# Editing a minibinder against ribosome-binding factor A

The target is ribosome-binding factor A from Spirochaetota, a bacterial protein that helps the small ribosomal subunit mature. Its site spans an arginine-bearing helix near the start of the chain, central strands and loops, and the final helix.

Target sequence: MNSSLRRQRLNRLICIEISKLLQKDLKDPRFDGEFITITRAEIKDDQKNADVFFTVLDHKKKKKIAEAFNSASAFIMRRLADVIKIRYIPVLHFFYDHDLKEADRIVDIINKEAKG

Starting binder, 94 residues: SLEELAKVAAKEVIEKLRKATPEEREEILELARRGVVMPLPGAKLILQHLADQLAEEGMDEEEAERREEEAFEMVVEAAKEFLQAVRREHRKLQ

This is the structural model for those sequences.
């Protein structure tokens, strides 16, 4: 398995495990009642930092949810260390996913086929 | 099936549209669109992860990738069915 594929799989595993924690173990009340999706993760080239991106249905809550994730970062890192077998768990930074390109691509596919 | 689930979900949104004022309908439509589109990147990640697991268990990597792509296309098709049904009913109400 080449290093690019290994990194991609690791990025996906980070997203999946954080999603599981969000459903059951993250206790910050700012998450309560919110529909939140983890969309992607990027381990940086230094392998010491990773960016984790999310969306939330109520877009007015994006700053509040980002603050909640970032305040839980150390807890999340400890839980990832139990599951992911790498030498160092990167420091996690959480951002609202402003990536309109991917959302636009999906919407374009749906709109193009919905003209029928 | 995904098609059946999409139709059931569309019926629930249509009931809300029928009870809403014309002004409220725009917000309902936007929330319905976002509620279906927003989870799609997460669904892709889950399907890719499942494909990774199948490959680790011995499935040919190209076959695992094809299955992931096919499964995601089914998810997108269900989302399309939902939005088409909701848009058709909205047009009838205008």
């Amino acid at each position: 398995m080449n290093s690019s594929l290994r990194r991609q799989r690791l990025n996906r595993l980070i997203c999946i495990e954080i999603s599981k924690l969000l459903q059951k173990d993250l206790k910050d009340p700012r998450f309560d009642g919110e529909f939140i999706t983890i969309t992607r993760a990027e381990i940086k080239d230094d392998q010491k930092n990773a960016d984790v991106f999310f969306t939330v249905l109520d877009h007015k809550k994006k700053k509040k949810i980002a603050e909640a994730f970032n305040s839980a970062s150390a807890f999340i890192m400890r839980r990832l260390a139990d599951v992911i077998k790498i030498r160092y768990i990167p420091v996690l930074h959480f951002f609202y996913d402003h990536d309109l390109k991917e959302a636009d691509r999906i919407v374009d596919i749906i709109n193009k086929e919905a003209k029928g | 099936s995904l098609e059946e689930l999409a139709k059931v979900a569309a019926k629930e949104v249509i009931e809300k549209l029928r009870k809403a004022t014309p002004e409220e309908r725009e917000e309902i439509l936007e929330l319905a669109r976002r509620g279906v589109v927003m989870p799609l990147p997460g669904a892709k990640l889950i399907l890719q992860h499942l494909a990774d697991q199948l490959a680790e268990e011995g499935m040919d990597e190209e076959e695992a990738e094809r299955r992931e792509e096919e499964a995601f296309e089914m998810v997108v098709e269900a989302a399309k069915e939902f939005l088409q049904a909701v848009r058709r009913e909205h047009r009838k109400l205008q």

All structures and binding effects here are computed, so they are plausible estimates rather than measurements. Each step edits the template, the best design so far. Residues belong to the binder unless marked as the target's.

## Step 1

Q: Met38 touches target Phe35, Thr55, Val56 and Leu57; Gln48 touches target Arg12; Asp52 salt-bridges target Arg9 and Arg12. Do alanine in place of Met38, aspartate in place of Gln48 and glutamate in place of Asp52 raise, lower or preserve binding?

A: They sharply lower predicted binding. No reliable complex emerges, and no single edit can be blamed.

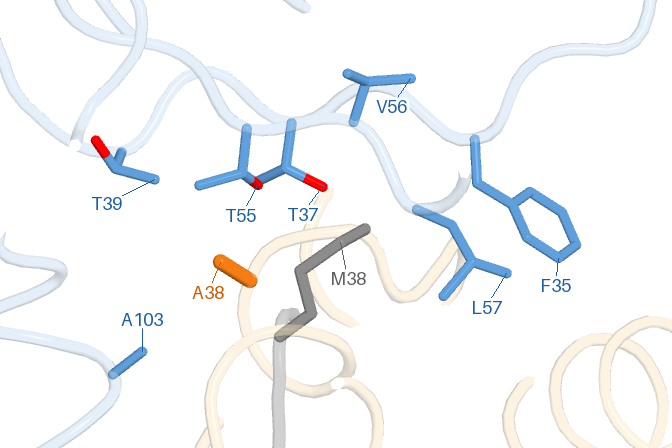
Alanine (orange) in place of Met38 (gray), with target Phe35, Thr55 and Leu57 (blue). In every panel, a dashed line is a polar contact in that particular model; a bond that most other predictions lack is treated as absent in the text.

## Step 2

Q: Could leucine in place of Met38, against that same Phe35 and Thr55 patch of the target, weaken the interaction?

A: Unlikely; it is predicted to strengthen it, and joins the template. Leu38 touches only target Thr55, so the benefit may come from a less flexible hydrophobic side chain.

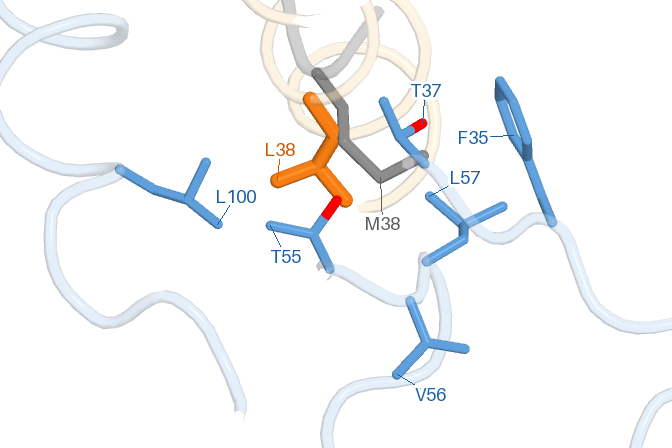
Leucine in place of Met38, with target Phe35, Thr55 and Leu57.

## Step 3

Q: I need a binder at least as good as the template. Does valine in place of Pro41, which rests on target Thr39, clear that bar?

A: No, its predicted binding falls short. Val41 adds target Thr37, Glu102, Ala103 and Ile106, but Leu45 loses target Cys15. Proline's backbone constraint may matter more than extra contact.

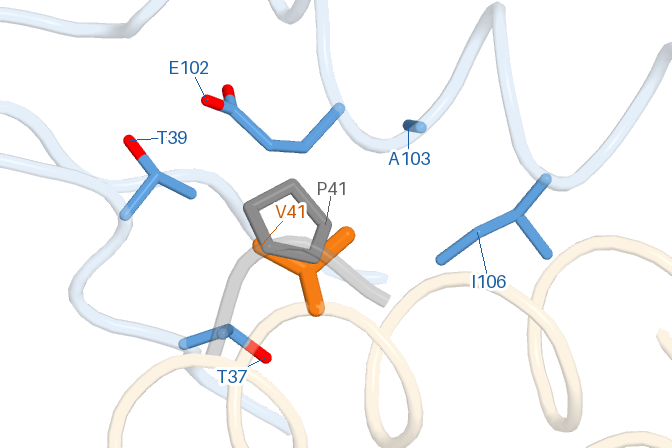
Valine in place of Pro41, with target Thr39, Ala103 and Ile106.

## Step 4

Q: Arg34 hydrogen-bonds to the target backbone at Val56 and Leu57; Val37 touches target Ala103 and Val107. How would glutamine in place of Arg34 and arginine in place of Val37 change the interaction?

A: They are expected to strengthen it, and both are kept. Gln34 touches target Leu57, while Arg37 lies against target Leu100 and Val107 and salt-bridges target Asp104. That charge pair plausibly helps, though neither edit is isolated.

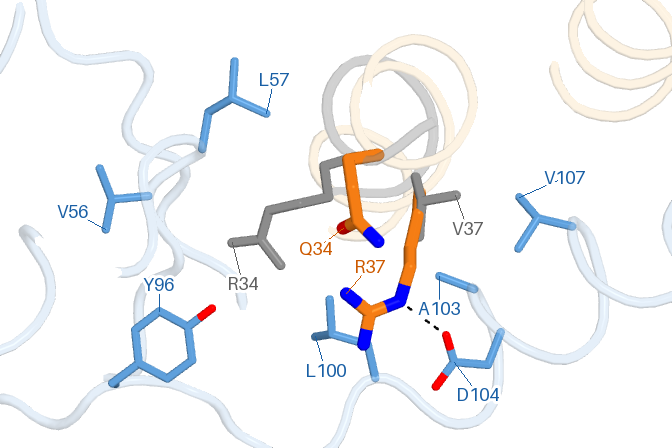
Glutamine in place of Arg34 and arginine in place of Val37, with target Leu57 and Asp104.

## Step 5

Q: Imagine the template with only alanine in place of Pro41, which contacts target Thr39. How would affinity compare?

A: Predicted affinity is much lower. Ala41 merely grazes target Thr39 and Leu100. With valine also worse, proline's ring probably supplies a shape that neither replacement offers.

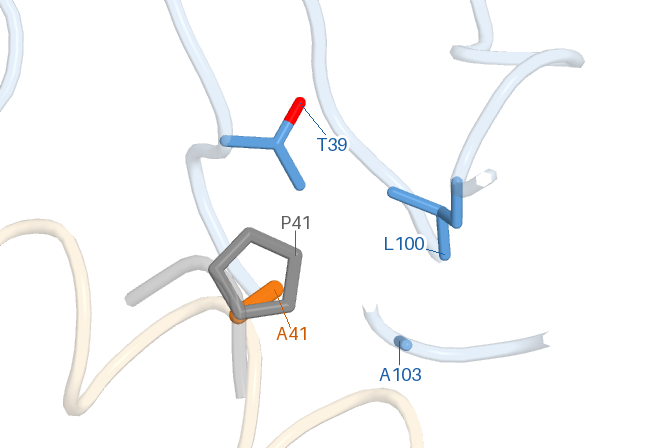
Alanine in place of Pro41, with target Thr39 and Leu100.

## Step 6

Q: Gln48 touches target Arg12; Arg91 brushes target Gly116. Do glutamate in place of Gln48 and tyrosine in place of Arg91 disrupt association?

A: Yes, modelled association suffers badly. Glu48 salt-bridges target Arg12, but Tyr91 finds no stable partner, and Val36 and Leu83 lose target Val107. A new salt bridge does not guarantee a better design.

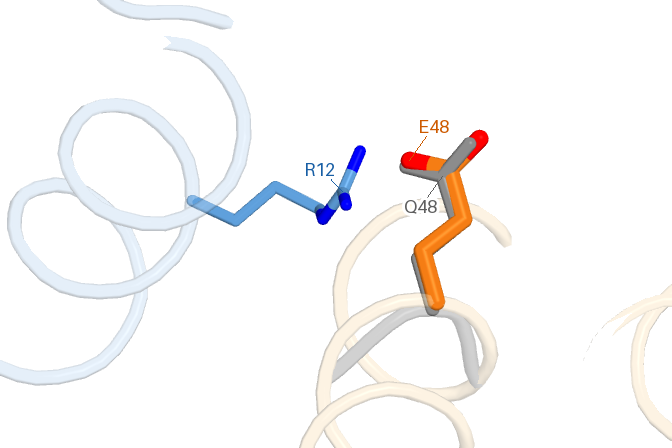
Glutamate in place of Gln48, with target Arg12.

## Step 7

Q: Gln48, Lys80 and Arg87 touch target Arg12, Ile110 and Ala114, respectively. Is a variant with glutamate in place of Gln48, arginine in place of Lys80 and leucine in place of Arg87 at least as good as the template?

A: Yes, it surpasses it in predicted binding and becomes the template. All three keep their partners, Glu48 adds a salt bridge, and Gln84 hydrogen-bonds to target Glu113. Charge pairing and a nonpolar neighbour for target Ala114 may both contribute.

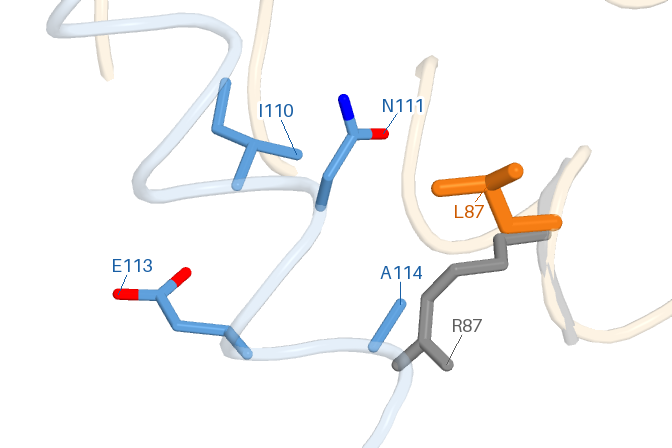
Leucine in place of Arg87, with target Ile110 and Ala114.

## Step 8

Q: Arg33 grazes target Val107 and Asn111, Gln84 bonds to target Glu113, and Ala85 has no stable contact. Could alanine in place of Arg33, lysine in place of Gln84 and proline in place of Ala85 weaken the interaction?

A: Yes, severe weakening is predicted, with no dependable binding arrangement. Proline may distort the binder's third helix, though the other edits could also matter.

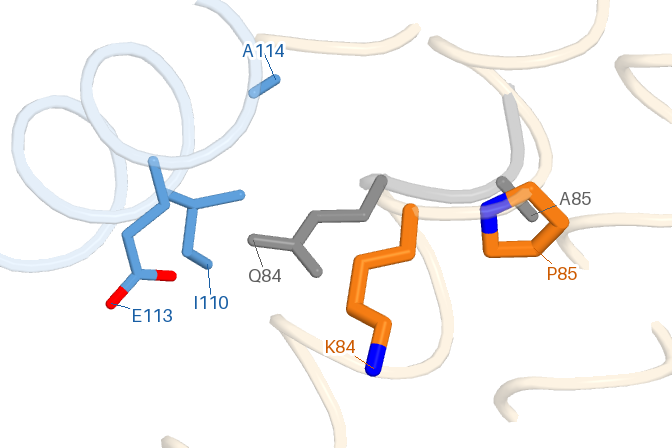
Lysine in place of Gln84 and proline in place of Ala85, overlaid on the template's pose, with target Glu113.

## Step 9

Q: Lys16 has no lasting target contact; Arg91 hydrogen-bonds to the backbone of target Ala114. With arginine in place of Lys16 and tyrosine in place of Arg91, does the binder at least equal the template?

A: No, predicted binding falls far short. Arg16 stays unengaged, and Tyr91 leans on target Lys115. Losing the backbone bond may contribute, although step 6 also fares badly with Tyr91 and has no such bond to lose.

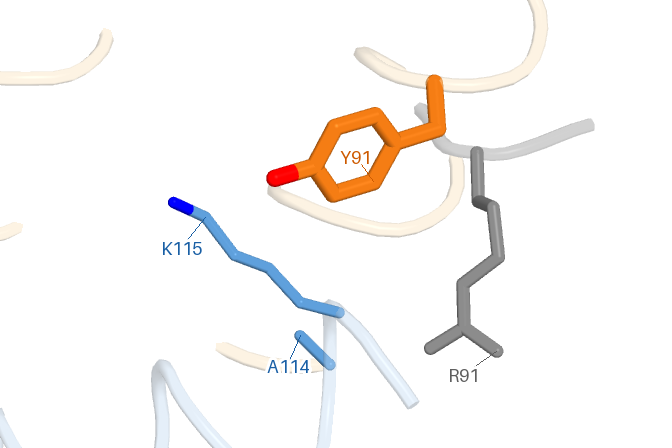
Tyrosine in place of Arg91, with target Ala114 and Lys115.

## Step 10

Q: Lys16 and Gly35 lack stable target partners; Gln84 bonds to target Glu113. How would arginine in place of Lys16, methionine in place of Gly35 and lysine in place of Gln84 change the interaction?

A: Little change is predicted, so the template stays. Of the three, only Lys84 engages, resting against target Glu113. Arg16 appears tolerated, which points to tyrosine as the problem in step 9.

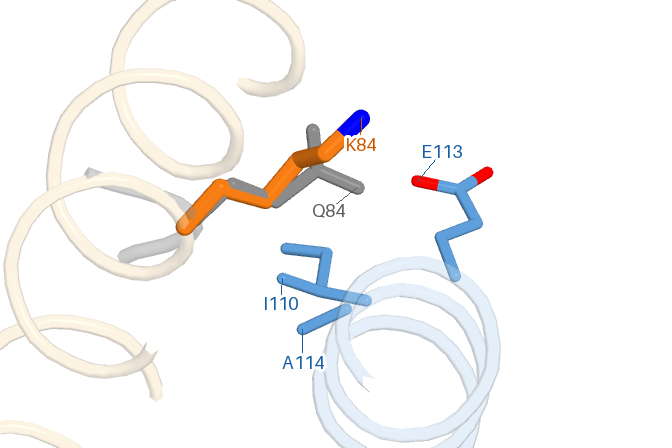
Lysine in place of Gln84, with target Glu113.

## Step 11

Q: Imagine only glutamate in place of Arg33, which skims target Val107 and Asn111. How would affinity compare?

A: Computed affinity is roughly unchanged, and the edit is not kept. Glu33 skims the same residues, while Val36 loses target Val107. The sign of the charge seems unimportant here.

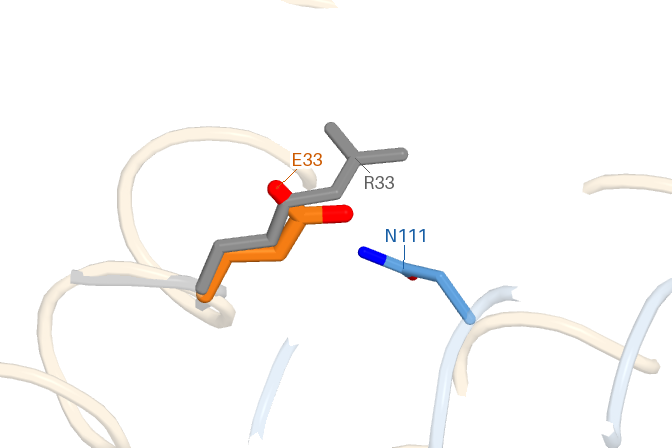
Glutamate in place of Arg33, with target Asn111.

## Step 12

Q: Does lysine in place of Gln84, the hydrogen-bond partner of target Glu113, disrupt association on its own?

A: No, modelled association is about the same, and the template stays. Lys84 only brushes target Ile110, Glu113 and Ala114, suggesting the bond is dispensable.

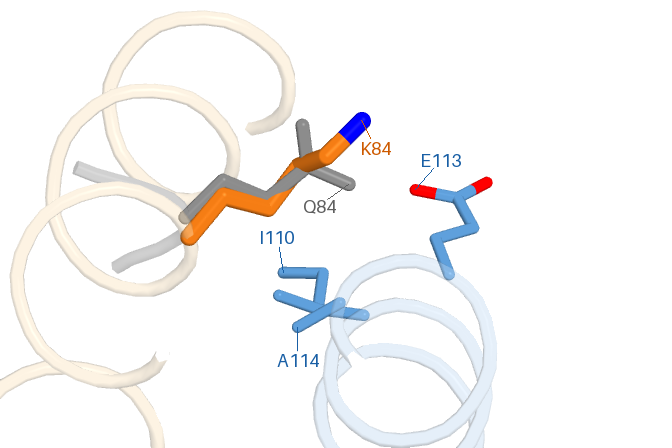
Lysine in place of Gln84, with target Ile110, Glu113 and Ala114.

## Step 13

Q: Leu40 touches target Ala103 and Ile106, Pro41 target Thr39 and Ala103, and Arg80 target Ile110. Do valine in place of Leu40, glutamine in place of Pro41 and leucine in place of Arg80 raise, lower or preserve binding?

A: They greatly lower predicted binding, leaving the binder's placement uncertain. Earlier steps make the lost proline a likely contributor.

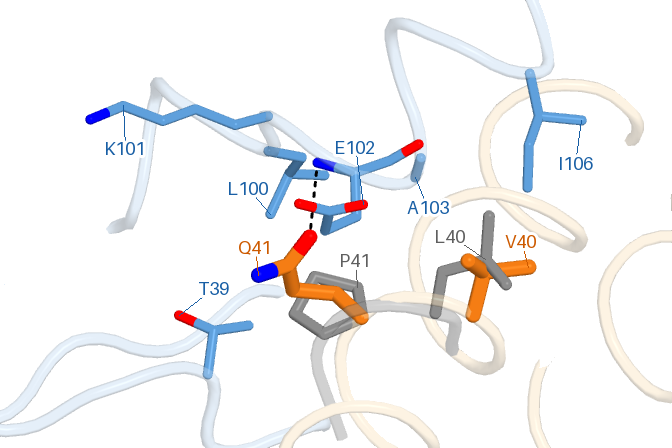
Valine in place of Leu40 and glutamine in place of Pro41, with target Thr39, Ala103 and Ile106.

## Step 14

Q: Arg37 and Glu48 salt-bridge target Asp104 and Arg12, respectively; Leu87 touches target Ala114. Could valine in place of Arg37, glutamine in place of Glu48 and arginine in place of Leu87 weaken the interaction?

A: Yes, a large loss is expected. Val37 touches target Val107, Gln48 touches target Arg12, and Arg87 has no stable partner. Losing both salt bridges probably matters, though these reversions are not separated.

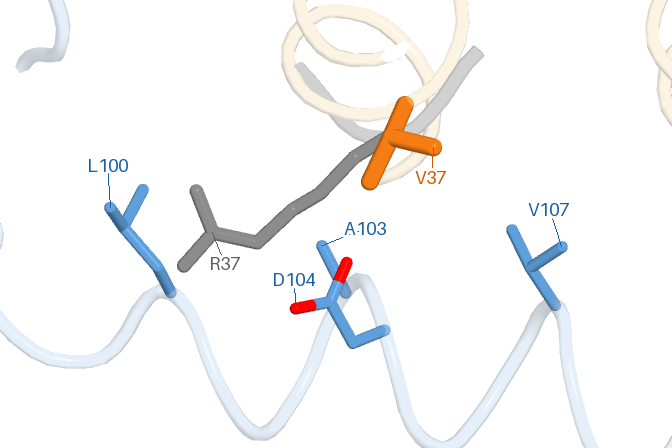
Valine in place of Arg37, with target Asp104 and Val107.

## Step 15

Q: Gly35 makes no lasting contact; Gly42 grazes target Thr37 and Ile38. With methionine in place of Gly35 and glutamine in place of Gly42, is the binder at least as good as the template?

A: Yes, it matches it in predicted binding, without replacing it. Met35 meets target Phe35, and Gln42 hydrogen-bonds to target Ser19. The added contacts bring no clear gain.

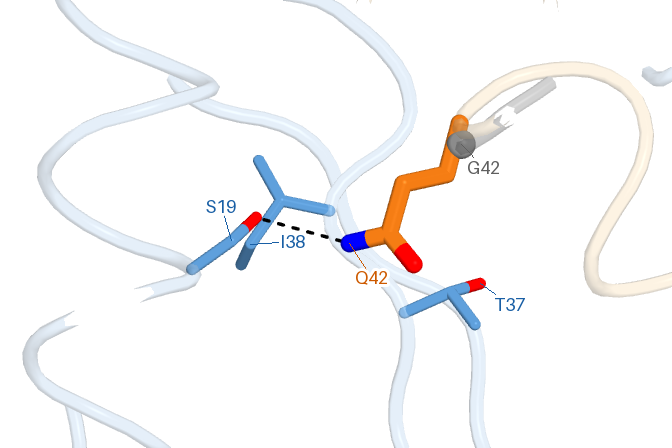
Glutamine in place of Gly42, with target Ser19, Thr37 and Ile38.

## Step 16

Q: How would alanine in place of Arg33, which lightly touches target Val107 and Asn111, change the interaction?

A: It is predicted to weaken it greatly. Ala33 still brushes target Val107, and the contacts do not explain the drop. Since glutamate is tolerated, a longer polar side chain may matter.

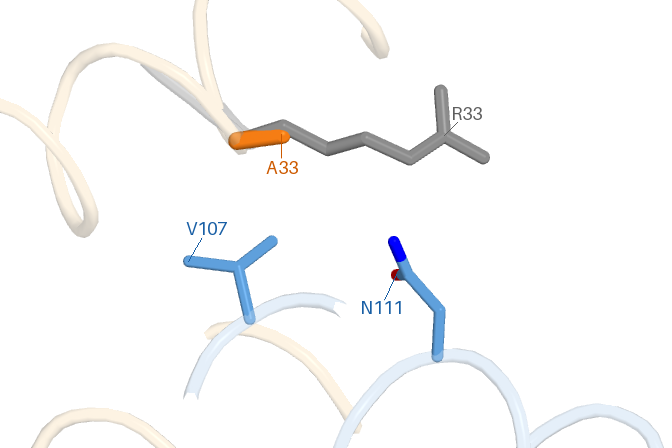
Alanine in place of Arg33, with target Val107 and Asn111.

## Step 17

Q: Glu12 lacks a target partner, Arg37 pairs with target Asp104, and Pro41 touches target Thr39 and Ala103. Imagine glutamine in place of Glu12, valine in place of Arg37 and alanine in place of Pro41: how would affinity compare?

A: Expected affinity is far lower, and no convincing complex forms in the model. Ala41 alone is costly in step 5, and removing the salt bridge may compound that.

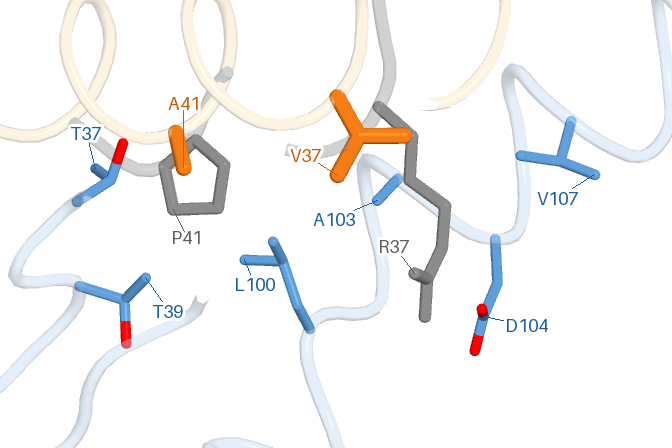
Valine in place of Arg37 and alanine in place of Pro41, with target Thr39 and Asp104.

## Step 18

Q: Leu45 touches target Arg12, Cys15 and Thr39; Glu48 pairs with target Arg12; Leu83 touches target Ile110. Do arginine in place of Leu45, aspartate in place of Glu48 and phenylalanine in place of Leu83 disrupt association?

A: Yes, severe disruption is predicted, with no reliable placement. Arg45 might repel target Arg12, while shorter Asp48 or bulkier Phe83 could fit poorly.

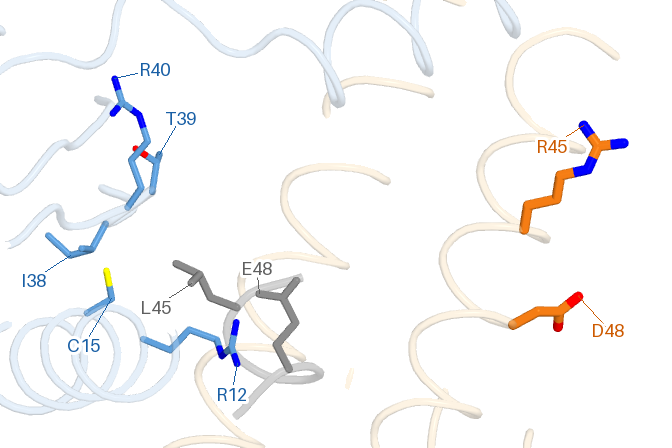
Arginine in place of Leu45 and aspartate in place of Glu48, overlaid on the template's pose, with target Arg12 and Cys15.

## What the target wants

The best design comes from step 7 and is predicted to bind far better than the start. It carries Gln34, Arg37, Leu38, Glu48, Arg80 and Leu87.

Final sequence: SLEELAKVAAKEVIEKLRKATPEEREEILELARQGVRLPLPGAKLILEHLADQLAEEGMDEEEAERREEEAFEMVVEAAREFLQAVLREHRKLQ

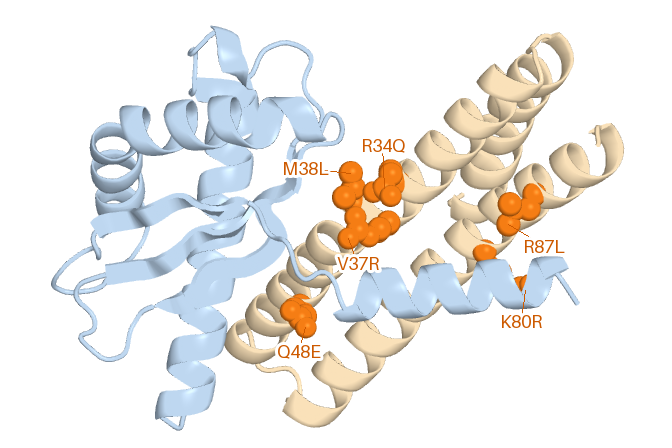
The final complex, with the target pale blue, the binder pale orange and the changed side chains as orange spheres.

The predictions favor complementary charges: acidic Glu48, Asp52 and Glu61 facing the target's Arg9 and Arg12 patch, and Arg37 facing target Asp104. Between them, they favor nonpolar packing, with Leu38 on target Thr55 and Leu57, Pro41 on target Thr39, and Leu45 by target Cys15. Leu40, Phe72, Val76, Leu83 and Leu87 line the target's final helix, where Arg91 adds a backbone hydrogen bond.

Position 84 accepts glutamine or lysine, and position 33 arginine or glutamate. The predictions disfavor replacing Pro41 or trimming Arg33 to alanine. Less certainly, because the edits come in combinations, they also argue against tyrosine at 91, proline at 85, arginine at 45 and giving up the salt bridges.